Designing a minibinder against the Mini-circle protein

The target is the Mini-circle protein: MTTMPDGRPIPPPHAEERHVLEGWLDFHRETLALKCAGLDDAQAREAAVPPSTMTLLGLVQHLTEVERKWCQRVFAGRQELPPAYGTAGEDGFALSPEVGMADALAAWRAEVAASRDATSTADSLDAPGTLTGTDAQALGSSVSLRWILTHLIEEYARHNGHADLLRERVDGTTGS

The starting binder is a helical design of 63 residues: ESWRERAIRILAVYLAEIIMAAGEAPPGQTEDEVEAEFREELENYSDEELRKAWRELMRRILS

The predicted pose of the binder on its target:
Amino acid sequence: MTTMPDGRPIPPPHAEERHVLEGWLDFHRETLALKCAGLDDAQAREAAVPPSTMTLLGLVQHLTEVERKWCQRVFAGRQELPPAYGTAGEDGFALSPEVGMADALAAWRAEVAASRDATSTADSLDAPGTLTGTDAQALGSSVSLRWILTHLIEEYARHNGHADLLRERVDGTTGS
Amino acid sequence: ESWRERAIRILAVYLAEIIMAAGEAPPGQTEDEVEAEFREELENYSDEELRKAWRELMRRILS
């Protein structure tokens, strides 16, 4: 087992495609956790890079919804699974007074575990997930597990860049 | 299918989905009827208005 001193898994430089994709996804998942650790409620809720309303708490909630959509609804076929936050069509960025960062991180870790369970059943990266409604009209009726893992990597990498800047503004912490 | 026709088709489906999910459809209307009304409205949009609406939709689909 290979991990960085900060606990992040090292993506394997030589492995089968699925192991490489999962390694990069897990690296970025744990990067989000690092960027959100050790904050009080005011810091977690601070829209520290105006004019954006984005917050570190909102990013955790949003990435929970991203995991839930692509792994549980699309890949595992659980299309009726409700969002974790708000109502259908919302993207998880909106905050409520009742949910703090500790609760959001716990829910996020539970969702990541559900994502792993949902995708562990597939033997091939070509295995399809089913799109419905607007997603199907825009993208077609299915996407592969390869597409889903790649998109999750992209989602996390983009939002970890946002988290880097938010964290730096909130308390001066830097680093990837 | 032109980019305009495709954008109108997909946007109409999207707008009908959110109206139905919110419980905001006029009494007695089906989702197909709501979609048709949005399609008619979107036909009156300029190309610029359609591109703007499309960019917002893609942000939600791929987010």

The site on the target has three parts. One is the stretch from Gly133 to Leu139, mostly helical, which includes Thr134, Gln137 and Ala138. Another is a loop around Gly89. The third is a group of helical residues that includes His62, Lys69, Trp147 and His151. At the start, binder helix 1 lies against the Thr134 stretch, while helix 3 and the C-terminus together reach all three parts.

All structures and binding outcomes here come from computation, and none is measured. Each variant is made from the baseline, meaning the best design so far, and is ranked against it for predicted binding.

1. The first variant is E17T+S63T. Binder Glu17, in helix 1, rests against target Gly133 and Thr134 and hydrogen-bonds to both the backbone and side chain of Thr134. The binder's terminal Ser63 hydrogen-bonds to target His62. The variant ranks lower, so the starting design remains the baseline. Neither threonine can be placed reliably. Threonine may be too short to reproduce the glutamate's bonds, but the effects of the two replacements cannot be separated.

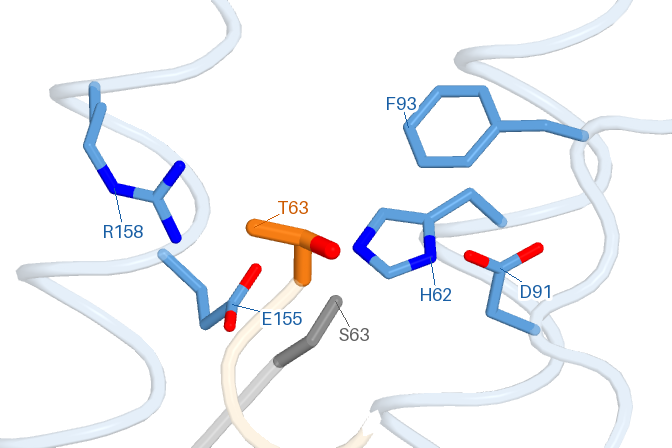
S63T is overlaid on the baseline pose near target His62, Asp91, Phe93, Glu155 and Arg158, with the old side chain gray, the new one orange and target residues blue. Throughout, dashed lines are the polar contacts of just the one model drawn; some don't hold up in repeat predictions, and the text doesn't count them.

2. Y14L+E17A+R60K alters both contacting helices. Binder Tyr14 leans on target Thr134, Glu17 hydrogen-bonds to that same residue, and Arg60 in helix 3 bonds to the backbone of target Gly89. This combination also ranks lower and is dropped. Its binding geometry is uncertain. Alanine cannot form side-chain hydrogen bonds, which makes the loss of Glu17 a plausible cause, although either other replacement could contribute.

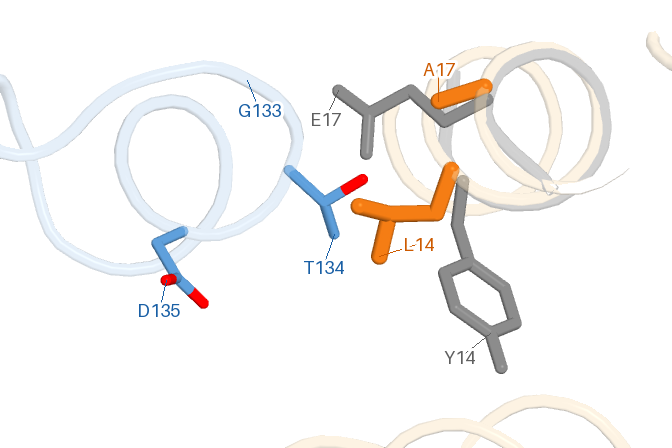
E17A and Y14L are superimposed on the baseline pose beside target Gly133, Thr134 and Asp135.

3. I10L+A22R changes two positions in binder helix 1. Ile10 touches target Gln137 and Ala138, whereas Ala22 has no consistent partner on the target. The variant ranks far higher and becomes the baseline. Leu10 keeps the Gln137 contact, and Arg22 reaches the target loop, hydrogen-bonding to Thr87 and the backbone of Ala88 while lying against Ala88. Elsewhere, binder Val13 shifts from target Gln137 to Thr134, binder Ile18 gains contact with target Gly89, and binder Glu17 loses its packing but keeps its hydrogen bonds. A long hydrogen-bond donor suits an exposed loop backbone, so Arg22 probably helps, though Leu10 may share the credit.

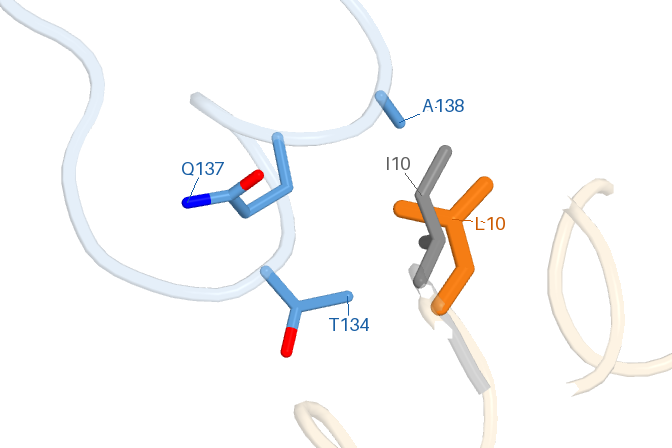
I10L is shown with target Thr134, Gln137 and Ala138.

4. E17L+R22Y replaces the binder glutamate that bonds to target Thr134 and the arginine that bonds to target Thr87 and Ala88. The result ranks far lower and is not kept. No dependable pose emerges for either new residue. Leucine has no polar group and tyrosine lacks arginine's flexible set of donors, so helix 1 may lose two polar attachments at once.

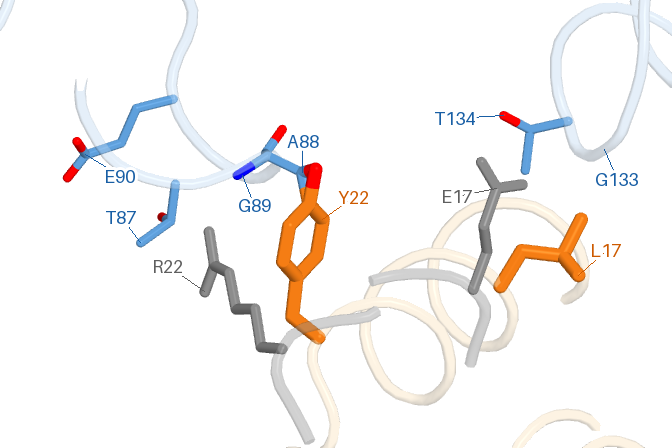
R22Y and E17L appear with target Thr87, Ala88, Gly89, Glu90, Gly133 and Thr134.

5. E40R+R60Y reverses the charge at binder Glu40, a helix 2 residue with no regular target contact, and replaces Arg60, which bonds to the backbone of target Gly89. It ranks far lower, leaving the baseline unchanged. The new contacts cannot be assigned. Tyrosine might fit poorly against the loop, or the charge reversal might disturb the binder's own helices, and this pair does not distinguish the two.

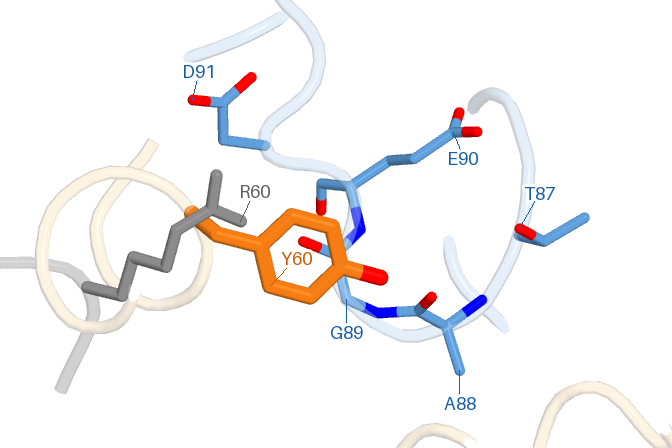
R60Y is laid onto the baseline pose alongside target Thr87, Ala88, Gly89, Glu90 and Asp91.

6. E17H+I18Q changes neighbors in helix 1. Binder Glu17 hydrogen-bonds to target Thr134, and binder Ile18 sits against target Ala88 and Gly89. The pair ranks far lower and is discarded. With no trustworthy pose, the explanation is tentative: histidine may not reproduce the carboxylate's bonding geometry, and glutamine puts a polar amide where a nonpolar side chain meets the loop.

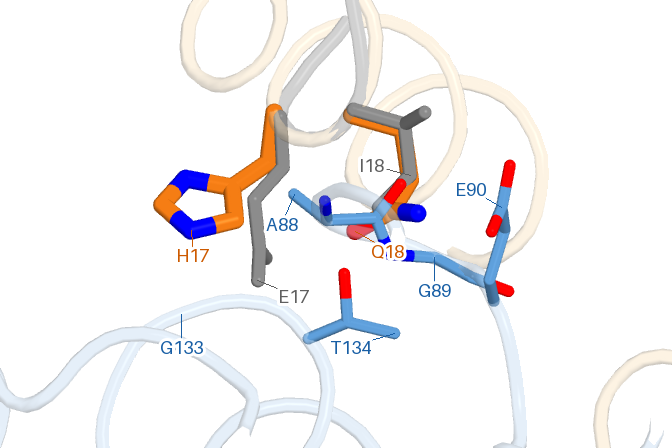
E17H and I18Q are overlaid on the baseline pose with target Ala88, Gly89, Glu90, Gly133 and Thr134.

7. V13L is a single replacement in helix 1, where binder Val13 contacts target Thr134. It ranks higher and is carried forward. Leu13 spans both Thr134 and Gln137 of the target. Binder Glu17 also regains its packing against target Gly133 and Thr134, although binder Ile61 loses touch with Thr134. The gain belongs to this one replacement, probably because leucine's extra reach covers more of the target helix.

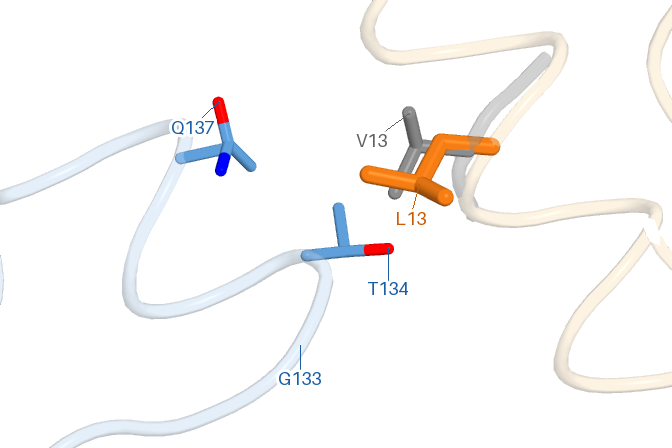
V13L is drawn beside target Gly133, Thr134 and Gln137.

8. L62N acts at the end of helix 3. Binder Leu62 nestles against target Leu139 and Trp147, and its backbone hydrogen-bonds to target His151. The variant ranks far lower, so leucine stays. The position of Asn62 is unresolved. Asparagine is broadly similar to leucine in shape but polar, which suggests that this patch needs a hydrophobic partner.

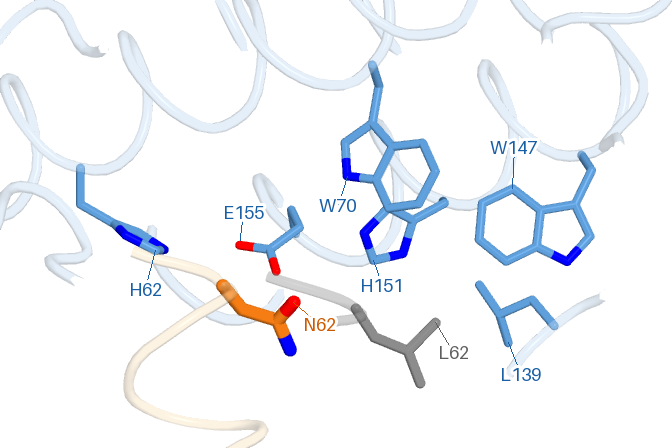
L62N is superimposed on the baseline pose among target His62, Trp70, Leu139, Trp147, His151 and Glu155.

9. In Y14F+R60N, the binder gives up Tyr14, which touches target Thr134 and bonds to it through its own backbone, and Arg60, which bonds to target Gly89. This variant ranks far lower and is set aside. Neither new side chain has a reliable placement. Phenylalanine preserves the ring and the backbone, so the short, polar Asn60 is the likelier cause, though it is not tested alone.

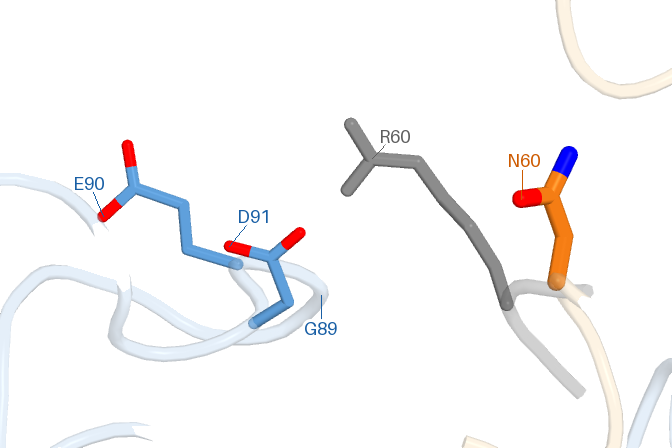
R60N is shown next to target Gly89, Glu90 and Asp91.

10. I18V+E31Q shortens binder Ile18, which lies against target Ala88 and Gly89, and neutralizes Glu31, a helix 2 residue without a lasting target contact. The variant ranks higher, and both replacements enter the baseline. Val18 touches only Gly89, and Gln31 still has no steady partner. These contacts do not explain the gain. A smaller side chain may sit more easily by the loop, or the reduced negative charge may suit an acidic target.

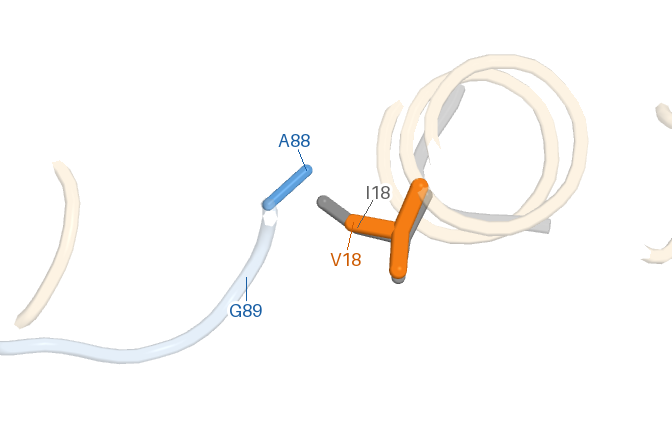
I18V appears with target Ala88 and Gly89.

11. L13T+S63W replaces binder Leu13, which spans target Thr134 and Gln137, and Ser63, which now bonds to target His62 and, through its backbone, to target Trp70. It ranks lower, and the baseline holds. Thr13 keeps both contacts and adds a hydrogen bond to Gln137. Trp63 lies against target His62, Glu65 and Asp91, with backbone bonds to Trp70 and His151. Extra contacts therefore need not improve predicted binding. The cost may come from reduced hydrophobic coverage at position 13 or from a bulky ring shielding acidic groups from water.

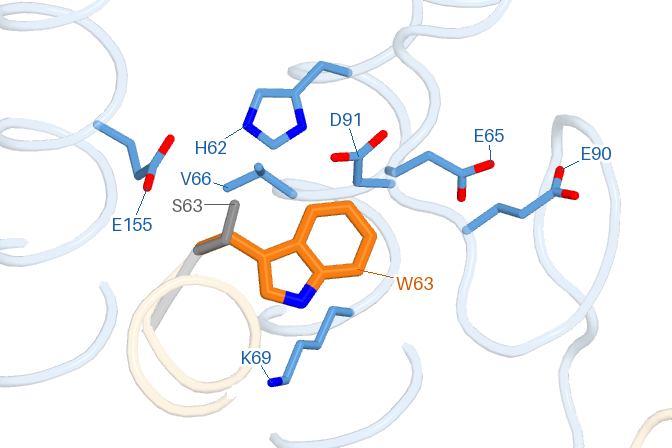
S63W is drawn among target His62, Glu65, Val66, Lys69, Glu90, Asp91 and Glu155.

12. R60F exchanges the binder arginine that hydrogen-bonds to the backbone of target Gly89 for an aromatic residue. The variant ranks about level with the baseline and is not adopted. Phe60 rests on target Gly89 and Asp91, while binder Val18 loses contact with target Gly89 and binder Ile61 with target Ala138. Ring packing apparently offsets these losses and the missing bond, so arginine is not essential here.

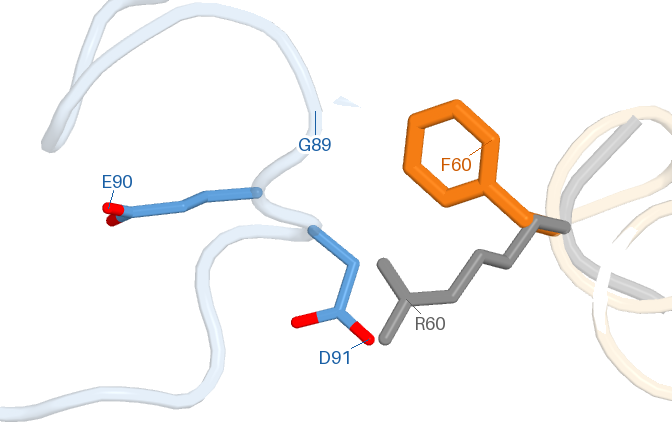
R60F is shown against target Gly89, Glu90 and Asp91.

13. Y14F+W54H+R60F involves binder Tyr14, which packs and bonds with target Thr134, binder Trp54, a helix 3 residue with no persistent target contact, and binder Arg60, bonded to target Gly89. The combination ranks higher and becomes the baseline. Phe14 retains both Thr134 interactions, His54 makes no steady contact, and Phe60 covers target Gly89, Glu90 and Asp91. Binder Val18 moves from target Gly89 to Ala88, while binder Ile61 and Ser63 let go of target Ala138 and His62, respectively. Since R60F alone is neutral, the gain presumably involves Y14F, W54H or their interplay with Phe60.

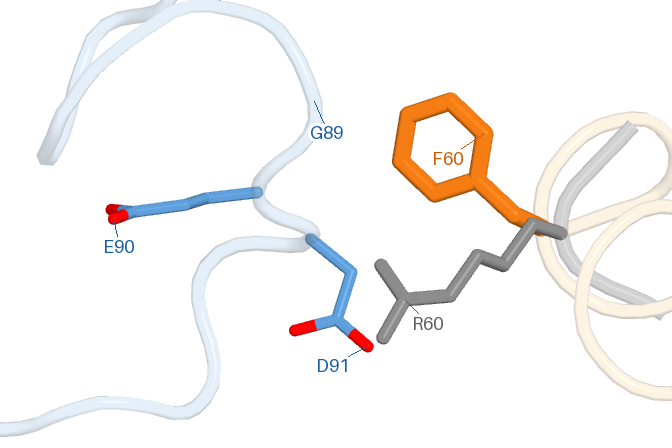
R60F in this variant is pictured with target Gly89, Glu90 and Asp91.

14. F14I replaces binder Phe14, whose side chain meets target Thr134 and whose backbone bonds to it. The variant ranks far lower, and phenylalanine is retained. Ile14 cannot be located with confidence. Tyrosine and phenylalanine both serve here, whereas isoleucine and the earlier leucine occur in lower-ranking variants. This suggests that a flat aromatic ring matters beyond simple hydrophobicity.

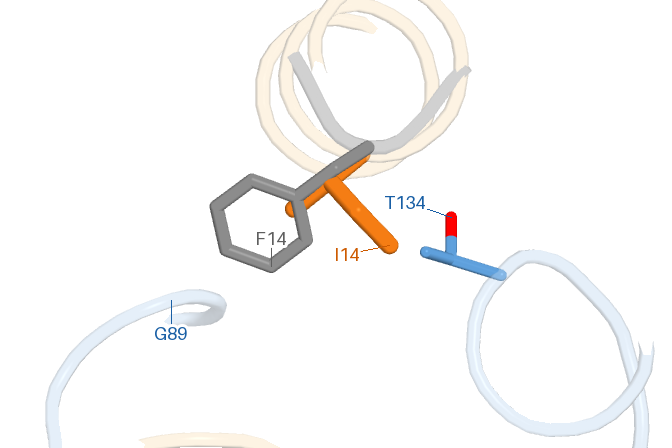
F14I is laid onto the baseline pose near target Gly89 and Thr134.

15. R59K+L62E changes two residues of helix 3. In this baseline, binder Arg59 forms a salt bridge with target Asp91, and binder Leu62 still contacts target Leu139, Trp147 and His151. The pair ranks far lower and is rejected. The modelled pose is too uncertain to give contacts. Lysine conserves the positive charge, so the more probable cause is a charged glutamate at the hydrophobic patch, in line with L62N.

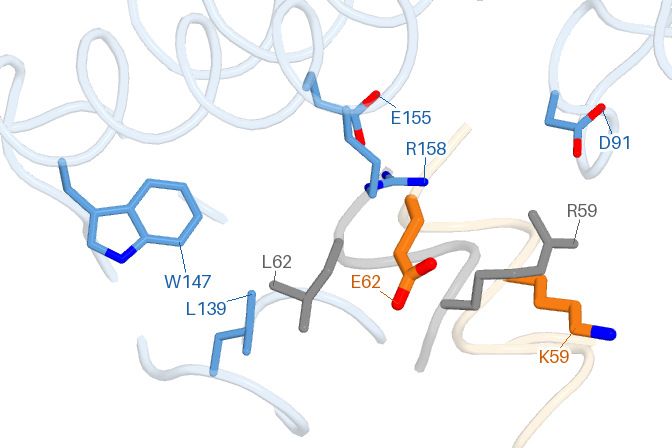
L62E and R59K are overlaid on the baseline pose with target Asp91, Leu139, Trp147, Glu155 and Arg158.

16. R6H+L62F replaces binder Arg6, which reaches from helix 1 to the backbone of target Ala138, and binder Leu62, seated on target Leu139 and Trp147. It ranks far lower, so neither replacement is kept. His6 loses the hydrogen bond and finds no stable partner. Phe62 preserves leucine's contacts, binder Leu10 and Ile61 both gain contact with target Thr134, and Ile61 also meets target Ala138. Histidine may be too short, or phenylalanine too bulky for its patch, and the contacts do not settle which.

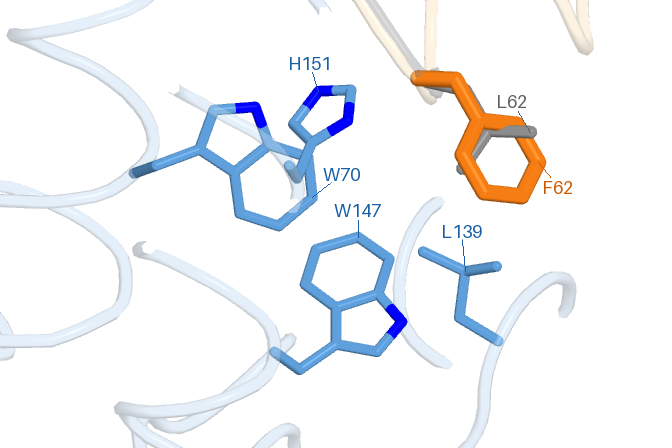
L62F is shown with target Trp70, Leu139, Trp147 and His151.

The best design is variant 13, which carries I10L+V13L+Y14F+I18V+A22R+E31Q+W54H+R60F. It ranks far higher than the starting design, and its interface is predicted with confidence.

Its sequence is: ESWRERAIRLLALFLAEVIMARGEAPPGQTQDEVEAEFREELENYSDEELRKAHRELMRFILS

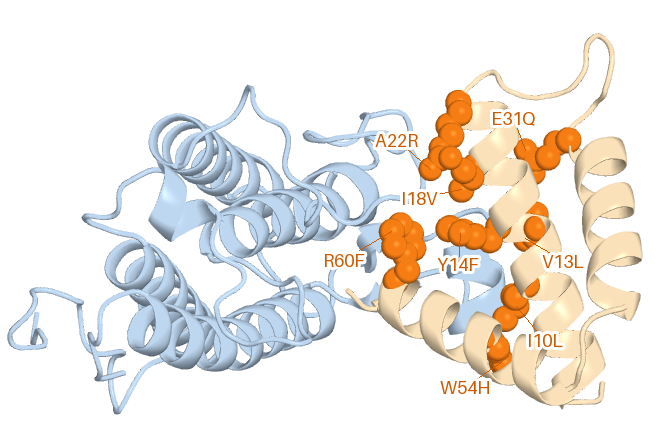
The whole final complex is shown with the target pale blue, the binder pale orange and the side chains that differ from the start as orange spheres.

Against this target, the predictions favor a binder that surrounds Thr134 and its neighbors with nonpolar side chains bordered by hydrogen bonds. On helix 1, this means leucines at positions 10 and 13, an aromatic ring at 14 and glutamate at 17, with binder Arg6 and Arg9 bonding to target Ala138 and Gln137, respectively. Binder Leu57, Met58 and Ile61 add packing from helix 3, though none of them is varied.

Along the target loop from Thr87 to Asp91, the favored binder has a small hydrophobic residue at 18, arginine at 22, an arginine at 59 paired with target Asp91, and phenylalanine or arginine at 60. At the patch formed by target Leu139 and Trp147, the predictions favor leucine at binder position 62.

The clearest things to avoid, each seen in a single replacement, are polar asparagine at 62 and isoleucine in place of the ring at 14. Combined replacements also argue, less directly, against removing Glu17, Arg6 or Arg22, against polar residues at 13 or 18, against tyrosine or asparagine at 60, and against glutamate or phenylalanine at 62.